A nanobody against a DUF982 protein from Mesorhizobium soli

The surface our binder covered was a mostly helical face of a DUF982 domain-containing protein from Mesorhizobium soli. Methionine, leucine, isoleucine and alanine side chains lay exposed there, among polar and charged ones. The binder was a nanobody, a single antibody domain with three variable loops, CDR1 to CDR3. All the structures and outcomes here came from computation, and none from measurement.

The target sequence: MTNKRFEQPIAIFVGLGFPRNVDNVWEAYEALVEWNGNRGPMHLMALNLCRNALTNDADIKAAYIAFRAFARSRGILVPDPISGSTMEAAEEWLAA

The starting nanobody: QVQLVESGGGLVQAGGSLRLSCAASGFTIEDYPMYWYRQAPGKEREWVAAIEPEDGTTEYADSVKGRFTISRDNAKNTVYLQMNSLKPEDTAVYYCYVFYDGSYWGQGTQVTVSA

Co-folded model of the target and the binder:
Amino acid sequence: MTNKRFEQPIAIFVGLGFPRNVDNVWEAYEALVEWNGNRGPMHLMALNLCRNALTNDADIKAAYIAFRAFARSRGILVPDPISGSTMEAAEEWLAA
Amino acid sequence: QVQLVESGGGLVQAGGSLRLSCAASGFTIEDYPMYWYRQAPGKEREWVAAIEPEDGTTEYADSVKGRFTISRDNAKNTVYLQMNSLKPEDTAVYYCYVFYDGSYWGQGTQVTVSA
């Protein structure tokens, strides 16, 4: 559970619109397995890259990128509040 | 059919630069994350860099951060890896990778960095 951690969590909107952090490859994989929405190419890609990272730590970063791309494509990605321009990004959201 | 063809590898002195290209066909590179991997002799393949769909956000392995730059030219359907300040530990076969409807790898291009 504490293995295969992402360097930064990926925040996503799930279910009733509650955000949750995805902190590691296992949690990303579970979210993809439980996904009830569209399962197109981005979902398949994210599943496979997360599976690769479950068996190889060198693939964790690729899985991180794949899961973020999937989440963005489904419109569920929450901007990372602690990344580079976190305060500016949050202000832009509230102003919109 | 999906194809990835790498080029631009070669022999270079430490501190030098190379630019790799990955010409893609059979799909639109802008729509998918594109990856560079590398594999040194006797070692497992490792991820090097990625460029995300559409907005082109880039990510790098810690070992190459600040030295390598991934980019793409959507009109030519080609991904690039600019490698600067090369070190002997960068010696490897470099592979372009995409997951489209399955995994696709290029044949690889050899990069050799001499001390």
């Amino acid at each position: 559970m504490t293995n295969k951690r992402f360097e930064q969590p990926i925040a996503i909107f799930v279910g009733l619109g509650f955000p949750r952090n995805v902190d590691n490859v296992w949690e990303a994989y579970e979210a993809l397995v439980e996904w009830n929405g569209n399962r197109g190419p981005m979902h398949l890609m994210a599943l496979n890259l997360c599976r690769n990272a479950l068996t190889n730590d060198a693939d964790i970063k690729a899985a991180y990128i794949a899961f973020r791309a999937f989440a963005r494509s489904r419109g569920i990605l929450v901007p990372d509040p602690i990344s580079g321009s976190t305060m500016e990004a949050a202000e832009e959201w509230l102003a919109a | 059919q999906v194809q990835l063809v790498e080029s631009g590898g070669g022999l270079v002195q430490a501190g030098g630069s190379l630019r790799l290209s990955c010409a893609a066909s059979g799909f639109t590179i802008e729509d998918y994350p594109m990856y560079w991997y590398r594999q040194a002799p006797g070692k497992e393949r490792e991820w090097v860099a990625a460029i995300e769909p559409e907005d082109g956000t880039t990510e790098y392995a810690d070992s190459v951060k600040g030295r390598f730059t991934i980019s793409r030219d959507n009109a030519k359907n080609t991904v690039y890896l600019q490698m600067n300040s090369l070190k002997p530990e960068d010696t490897a076969v470099y592979y372009c990778y995409v997951f489209y409807d399955g995994s696709y790898w290029g044949q690889g291009t050899q990069v050799t960095v001499s001390a």

Numbering ran sequentially along each chain, without an antibody scheme. A script made each variant from the best design so far, which I'll call the reference. Mutations were always in the binder.

1. The effect of aspartate 31 to glutamate, phenylalanine 99 to proline and aspartate 101 to phenylalanine on predicted binding was severely detrimental. No reliable complex emerged. In the reference, the binder's Phe99 had rested against target Leu44, Met45 and Asn48. Proline removed that ring and constrained the CDR3 backbone, a plausible cause, though the three mutations could not be separated.

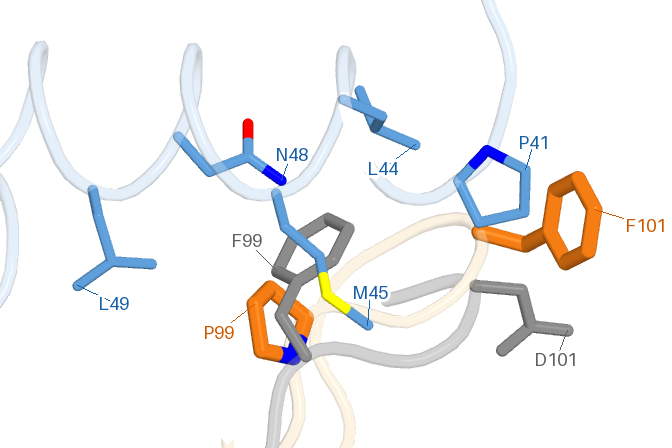
Phenylalanine 99 to proline and aspartate 101 to phenylalanine near target Leu44, Met45 and Asn48, with old side chains gray, new ones orange and target residues blue. Only one of the repeated predictions is pictured each time, with dashes for its possible hydrogen bonds; the text follows the consensus of the predictions, so the two can differ.

2. The binder was altered by serine 103 to aspartate, and its predicted grip loosened. The serine had made no lasting contact, and the aspartate only brushed target Asn52. Elsewhere, the binder's Phe99 lost target Leu44, while its Arg45 gained a salt bridge to target Asp59. These mixed changes did not clearly explain the decline.

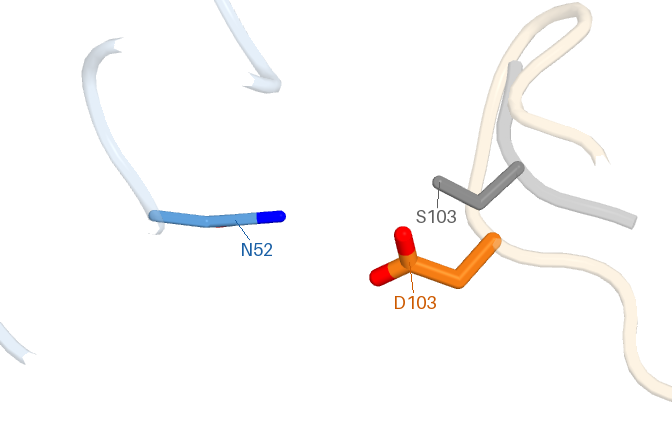
Serine 103 to aspartate, with target Asn52.

3. With proline 33 to isoleucine and threonine 57 to isoleucine, predicted affinity increased relative to the reference. Pro33 had touched only target Met45, whereas Ile33 also reached Ile65 and Ala66. Ile57 leaned on target Arg72, which the threonine had not engaged. The binder shifted, bringing its Tyr32 against target Pro41 and Met45 and its Glu59 into a salt bridge with Arg68. Burying more nonpolar surface probably helped, and this pair became the reference.

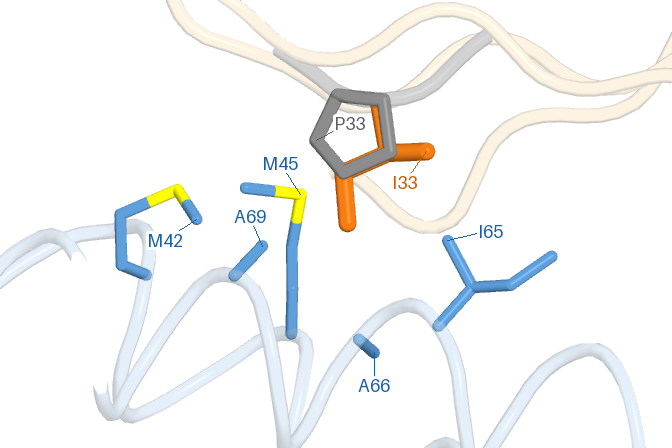
Proline 33 to isoleucine, with target Met45, Ile65 and Ala66.

4. Given isoleucine 33 to leucine and isoleucine 57 to valine, affinity was expected to decrease. Both side chains kept their target partners, but the binder's Glu52 lost its salt bridge to target Arg68. Perhaps small changes in shape had disturbed a neighboring charge pair.

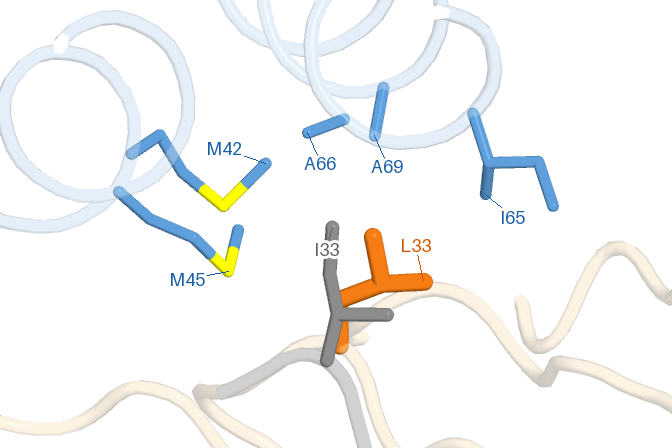
Isoleucine 33 to leucine, with target Met45, Ile65 and Ala66.

5. Aspartate 31 to methionine, tyrosine 32 to methionine and glutamate 52 to tryptophan yielded a binder predicted to grip far less firmly. The complex could not be modelled with confidence. In the reference, Tyr32 had covered target Pro41 and Met45, and Glu52 had paired with target Arg68 and Arg72. A bulky, uncharged tryptophan seemed a poor substitute there, though it did not come alone.

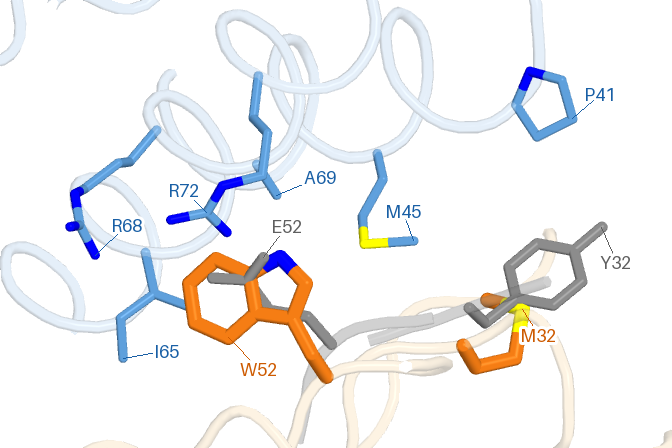
Glutamate 52 to tryptophan and tyrosine 32 to methionine, with target Pro41, Met45, Arg68 and Arg72.

6. The effect of aspartate 31 to asparagine, isoleucine 33 to valine and glutamate 52 to aspartate on modelled binding was strongly unfavorable. Asp52 still paired with the target arginines, but Val33 held only Ile65, giving up Met45 and Ala66, and Asn31 lost its predecessor's faint contacts. The binder moved, and its Tyr32 left target Pro41 and Met45. Keeping the charge apparently could not offset the lost nonpolar contact.

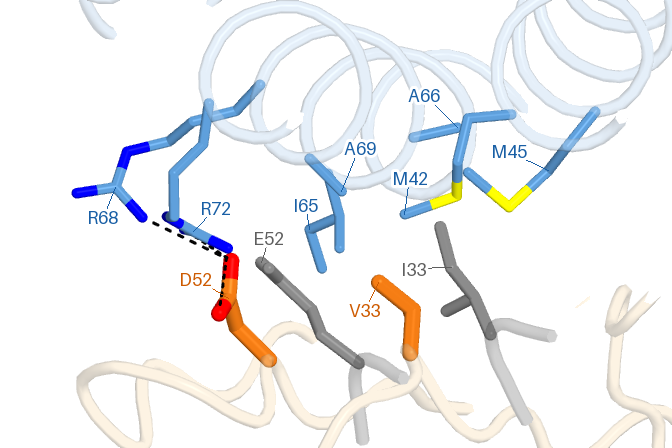
Isoleucine 33 to valine and glutamate 52 to aspartate, with target Met45, Ile65, Arg68 and Arg72.

7. The binder received proline 53 to phenylalanine, tyrosine 97 to arginine and phenylalanine 99 to leucine, and its computed grip loosened greatly. Phe53 extended from target Met42 to Met45 and Ala69, and Arg97 traded target Leu49 for a salt bridge with Asp59. However, Leu99 lost target Asn48, while the binder's Tyr35 lost Leu49 and its Tyr32 lost Pro41. Uncovering part of Leu49 may have cost more than the new contacts returned.

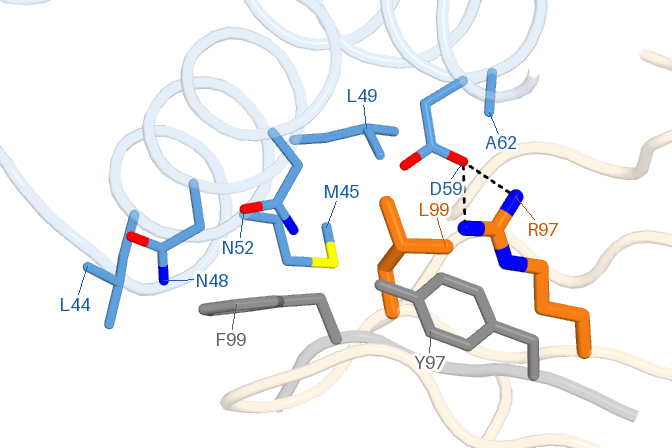
Phenylalanine 99 to leucine and tyrosine 97 to arginine, with target Met45, Asn48, Leu49 and Asp59.

8. With tyrosine 32 to valine and glutamate 52 to methionine, predicted affinity fell below the reference. The small valine lost target Pro41 and only grazed Met45. Met52 settled against target Ile65 but could not form the glutamate's salt bridges to Arg68 and Arg72. Either loss could have been responsible.

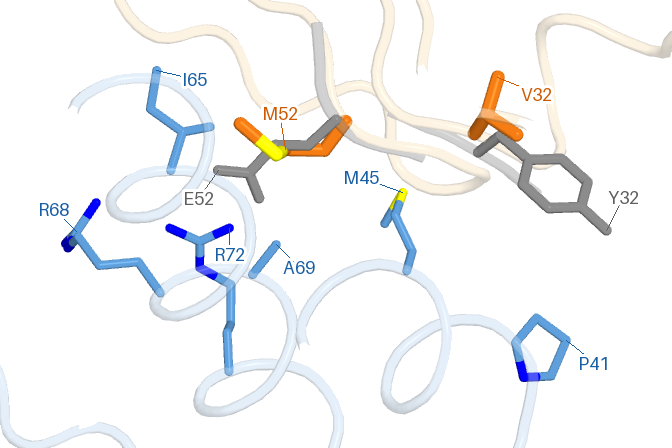
Glutamate 52 to methionine and tyrosine 32 to valine, with target Met45, Ile65, Arg68 and Arg72.

9. Given aspartate 31 to isoleucine, affinity was expected to increase. The aspartate had skimmed target Pro41, Met42 and Met45, whereas the isoleucine sat squarely against Pro41. This mutation stood alone, so the credit belonged to it, probably because a well-fitting hydrocarbon suited the proline ring better than a charge. It was carried forward.

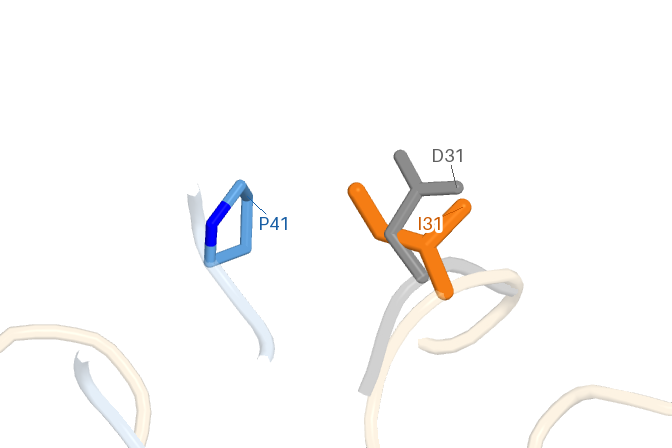
Aspartate 31 to isoleucine, with target Pro41.

10. Isoleucine 31 to aspartate, isoleucine 33 to proline and glutamate 54 to aspartate yielded a binder predicted to hold much less firmly. Asp31 left target Pro41, and Pro33 touched only Ala69, where the isoleucine had spanned Met42, Met45, Ile65 and Ala66. Asp54 lost a marginal contact with target Arg72. Undoing two previously adopted mutations likely accounted for much of the drop.

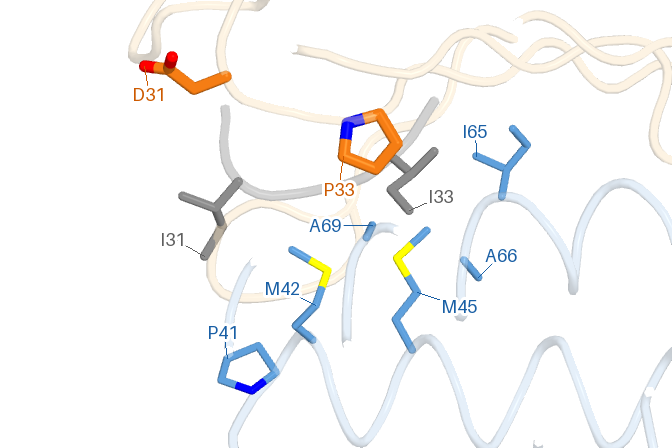
Isoleucine 33 to proline and isoleucine 31 to aspartate, with target Pro41, Met42, Met45, Ile65, Ala66 and Ala69.

11. The effect of tyrosine 97 to histidine on predicted binding was detrimental. The tyrosine had lain against target Leu49, which the smaller, more polar histidine scarcely reached. In this setting, nothing appeared to compensate for the thinner cover.

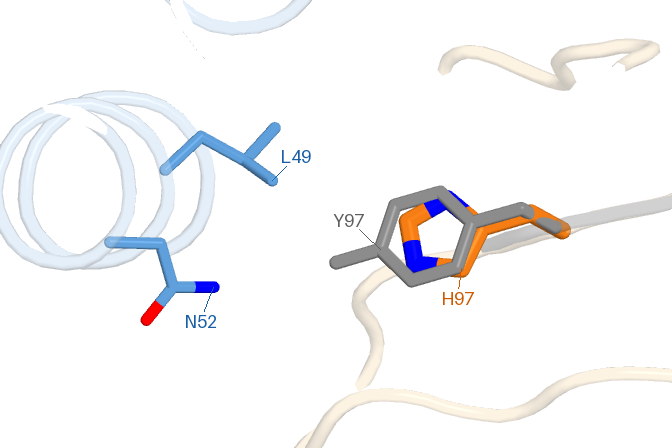
Tyrosine 97 to histidine, with target Leu49 and Asn52.

12. The binder was altered by isoleucine 33 to proline, isoleucine 57 to valine and glycine 102 to glutamine, and its modelled grip weakened sharply. Pro33 met target Met45 and Ala69 but lost Met42, Ile65 and Ala66. Val57 moved from target Arg72 to Ile65, and position 102 stayed out of contact. As the binder shifted, its Tyr35 and Trp47 both left Ile65, suggesting that the isoleucines had helped seat the wider interface.

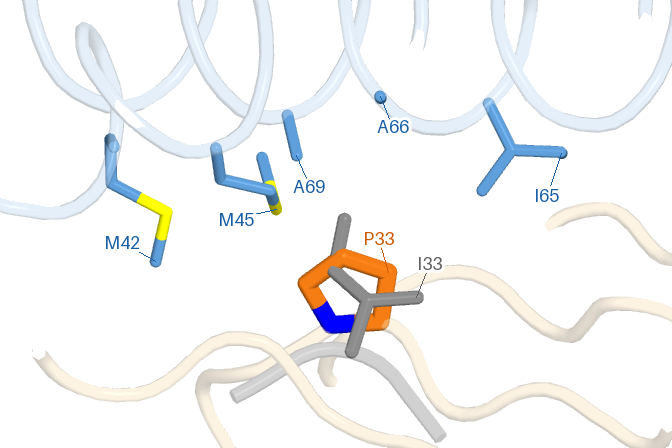
Isoleucine 33 to proline, with target Met42, Met45, Ile65, Ala66 and Ala69.

13. With tyrosine 32 to histidine, tyrosine 35 to lysine and tyrosine 97 to arginine, computed affinity fell far below the reference. No dependable binding arrangement was found. Tyr35 had covered target Leu49, Ala62 and Ile65 and hydrogen-bonded to the Ala62 backbone, while Tyr32 and Tyr97 had covered Met45 and Leu49 respectively. Polar and charged replacements probably suited this greasy patch poorly.

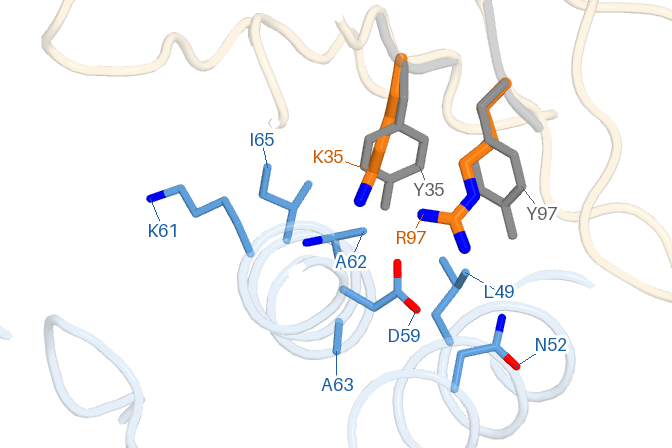
Tyrosine 35 to lysine and tyrosine 97 to arginine, laid onto the earlier design's pose, with target Leu49, Ala62 and Ile65.

14. Given isoleucine 31 to leucine, tyrosine 32 to lysine and tyrosine 97 to aspartate, affinity was expected to drop steeply. Lys32 still reached target Met45, but Leu31 lost Pro41, Asp97 lost Leu49, and the binder's Phe99 came off Met45. Again, the nonpolar surface was less well covered, the likely common problem.

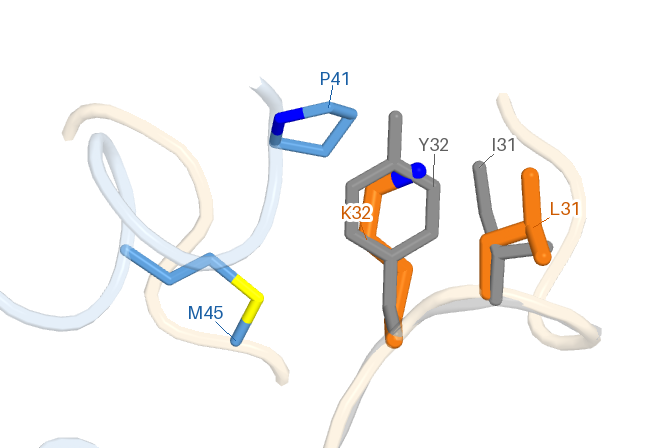
Tyrosine 32 to lysine and isoleucine 31 to leucine, with target Pro41 and Met45.

15. Glycine 56 to aspartate, tyrosine 97 to histidine and serine 103 to aspartate yielded a binder predicted to grip more firmly. Asp103 hydrogen-bonded to target Asn52, which the serine had only grazed. His97 again gave up most of the contact with target Leu49, and position 56 remained free of the target. His97 and Asp103 had each fared worse alone, the latter in the starting design. The hydrogen bond may have helped, but only the combination could be credited, and it became the reference.

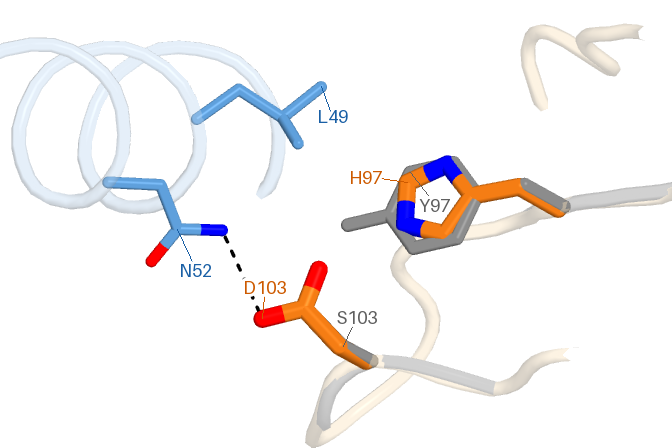
Serine 103 to aspartate and tyrosine 97 to histidine, with target Leu49 and Asn52.

16. The effect of glutamate 52 to tyrosine and isoleucine 57 to valine on predicted binding was heavily detrimental. Tyr52 lay against target Ile65 and Ala69 but gave up the salt bridges to Arg68 and Arg72, and Val57 hardly reached Arg72. Both mutations withdrew support from the target's arginines, which probably explained the loss.

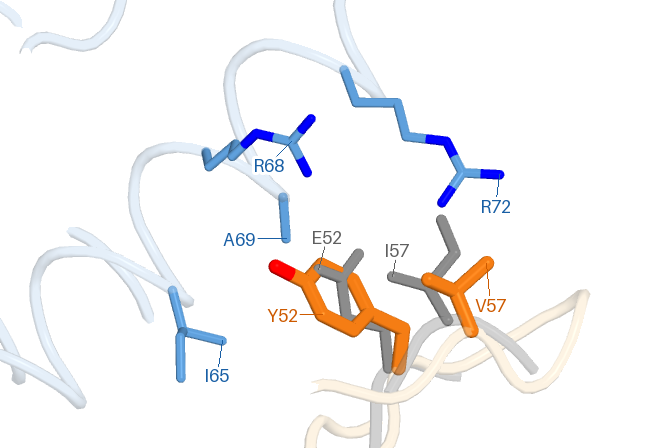
Glutamate 52 to tyrosine and isoleucine 57 to valine, with target Ile65, Arg68, Ala69 and Arg72.

The best design overall was variant 15, carrying Ile31, Ile33, Asp56, Ile57, His97 and Asp103. It was predicted to bind far better than the start, with a confidently modelled interface.

Its sequence: QVQLVESGGGLVQAGGSLRLSCAASGFTIEIYIMYWYRQAPGKEREWVAAIEPEDDITEYADSVKGRFTISRDNAKNTVYLQMNSLKPEDTAVYYCHVFYDGDYWGQGTQVTVSA

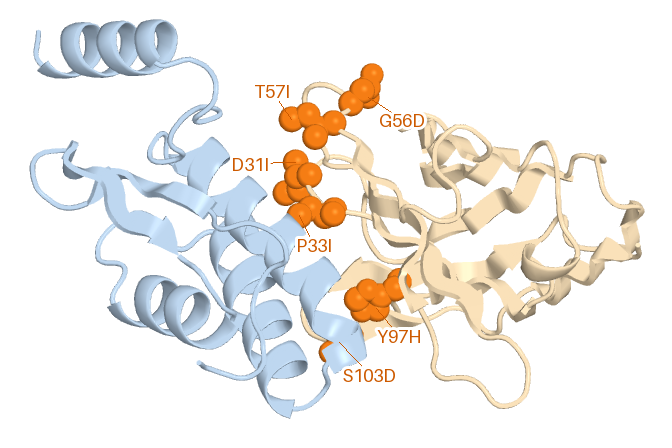
The whole final complex, with the target pale blue, the binder pale orange and side chains that differ from the start as orange spheres.

So what did this target want? The predictions favored close nonpolar cover of its helices: the binder's Ile31 on target Pro41, Ile33 across Met45, Ile65 and Ala66, and aromatic rings at binder positions 32, 35, 47 and 99 over Met45, Leu49 and Ile65. Around that core they favored complementary charges, with binder Glu52 and Glu59 facing target Arg68, Glu52 also reaching Arg72, and binder Arg45 meeting target Asp59. Ile57 on target Arg72 and Asp103 on target Asn52 completed the rim, the latter favored only alongside Asp56 and His97.

The predictions disfavored variants that replaced Glu52, put charges in place of the tyrosines at binder positions 32, 35 and 97, removed the Phe99 ring, or exchanged the added isoleucines for leucine, valine or proline. Most of those mutations came in groups, so their individual costs remained uncertain.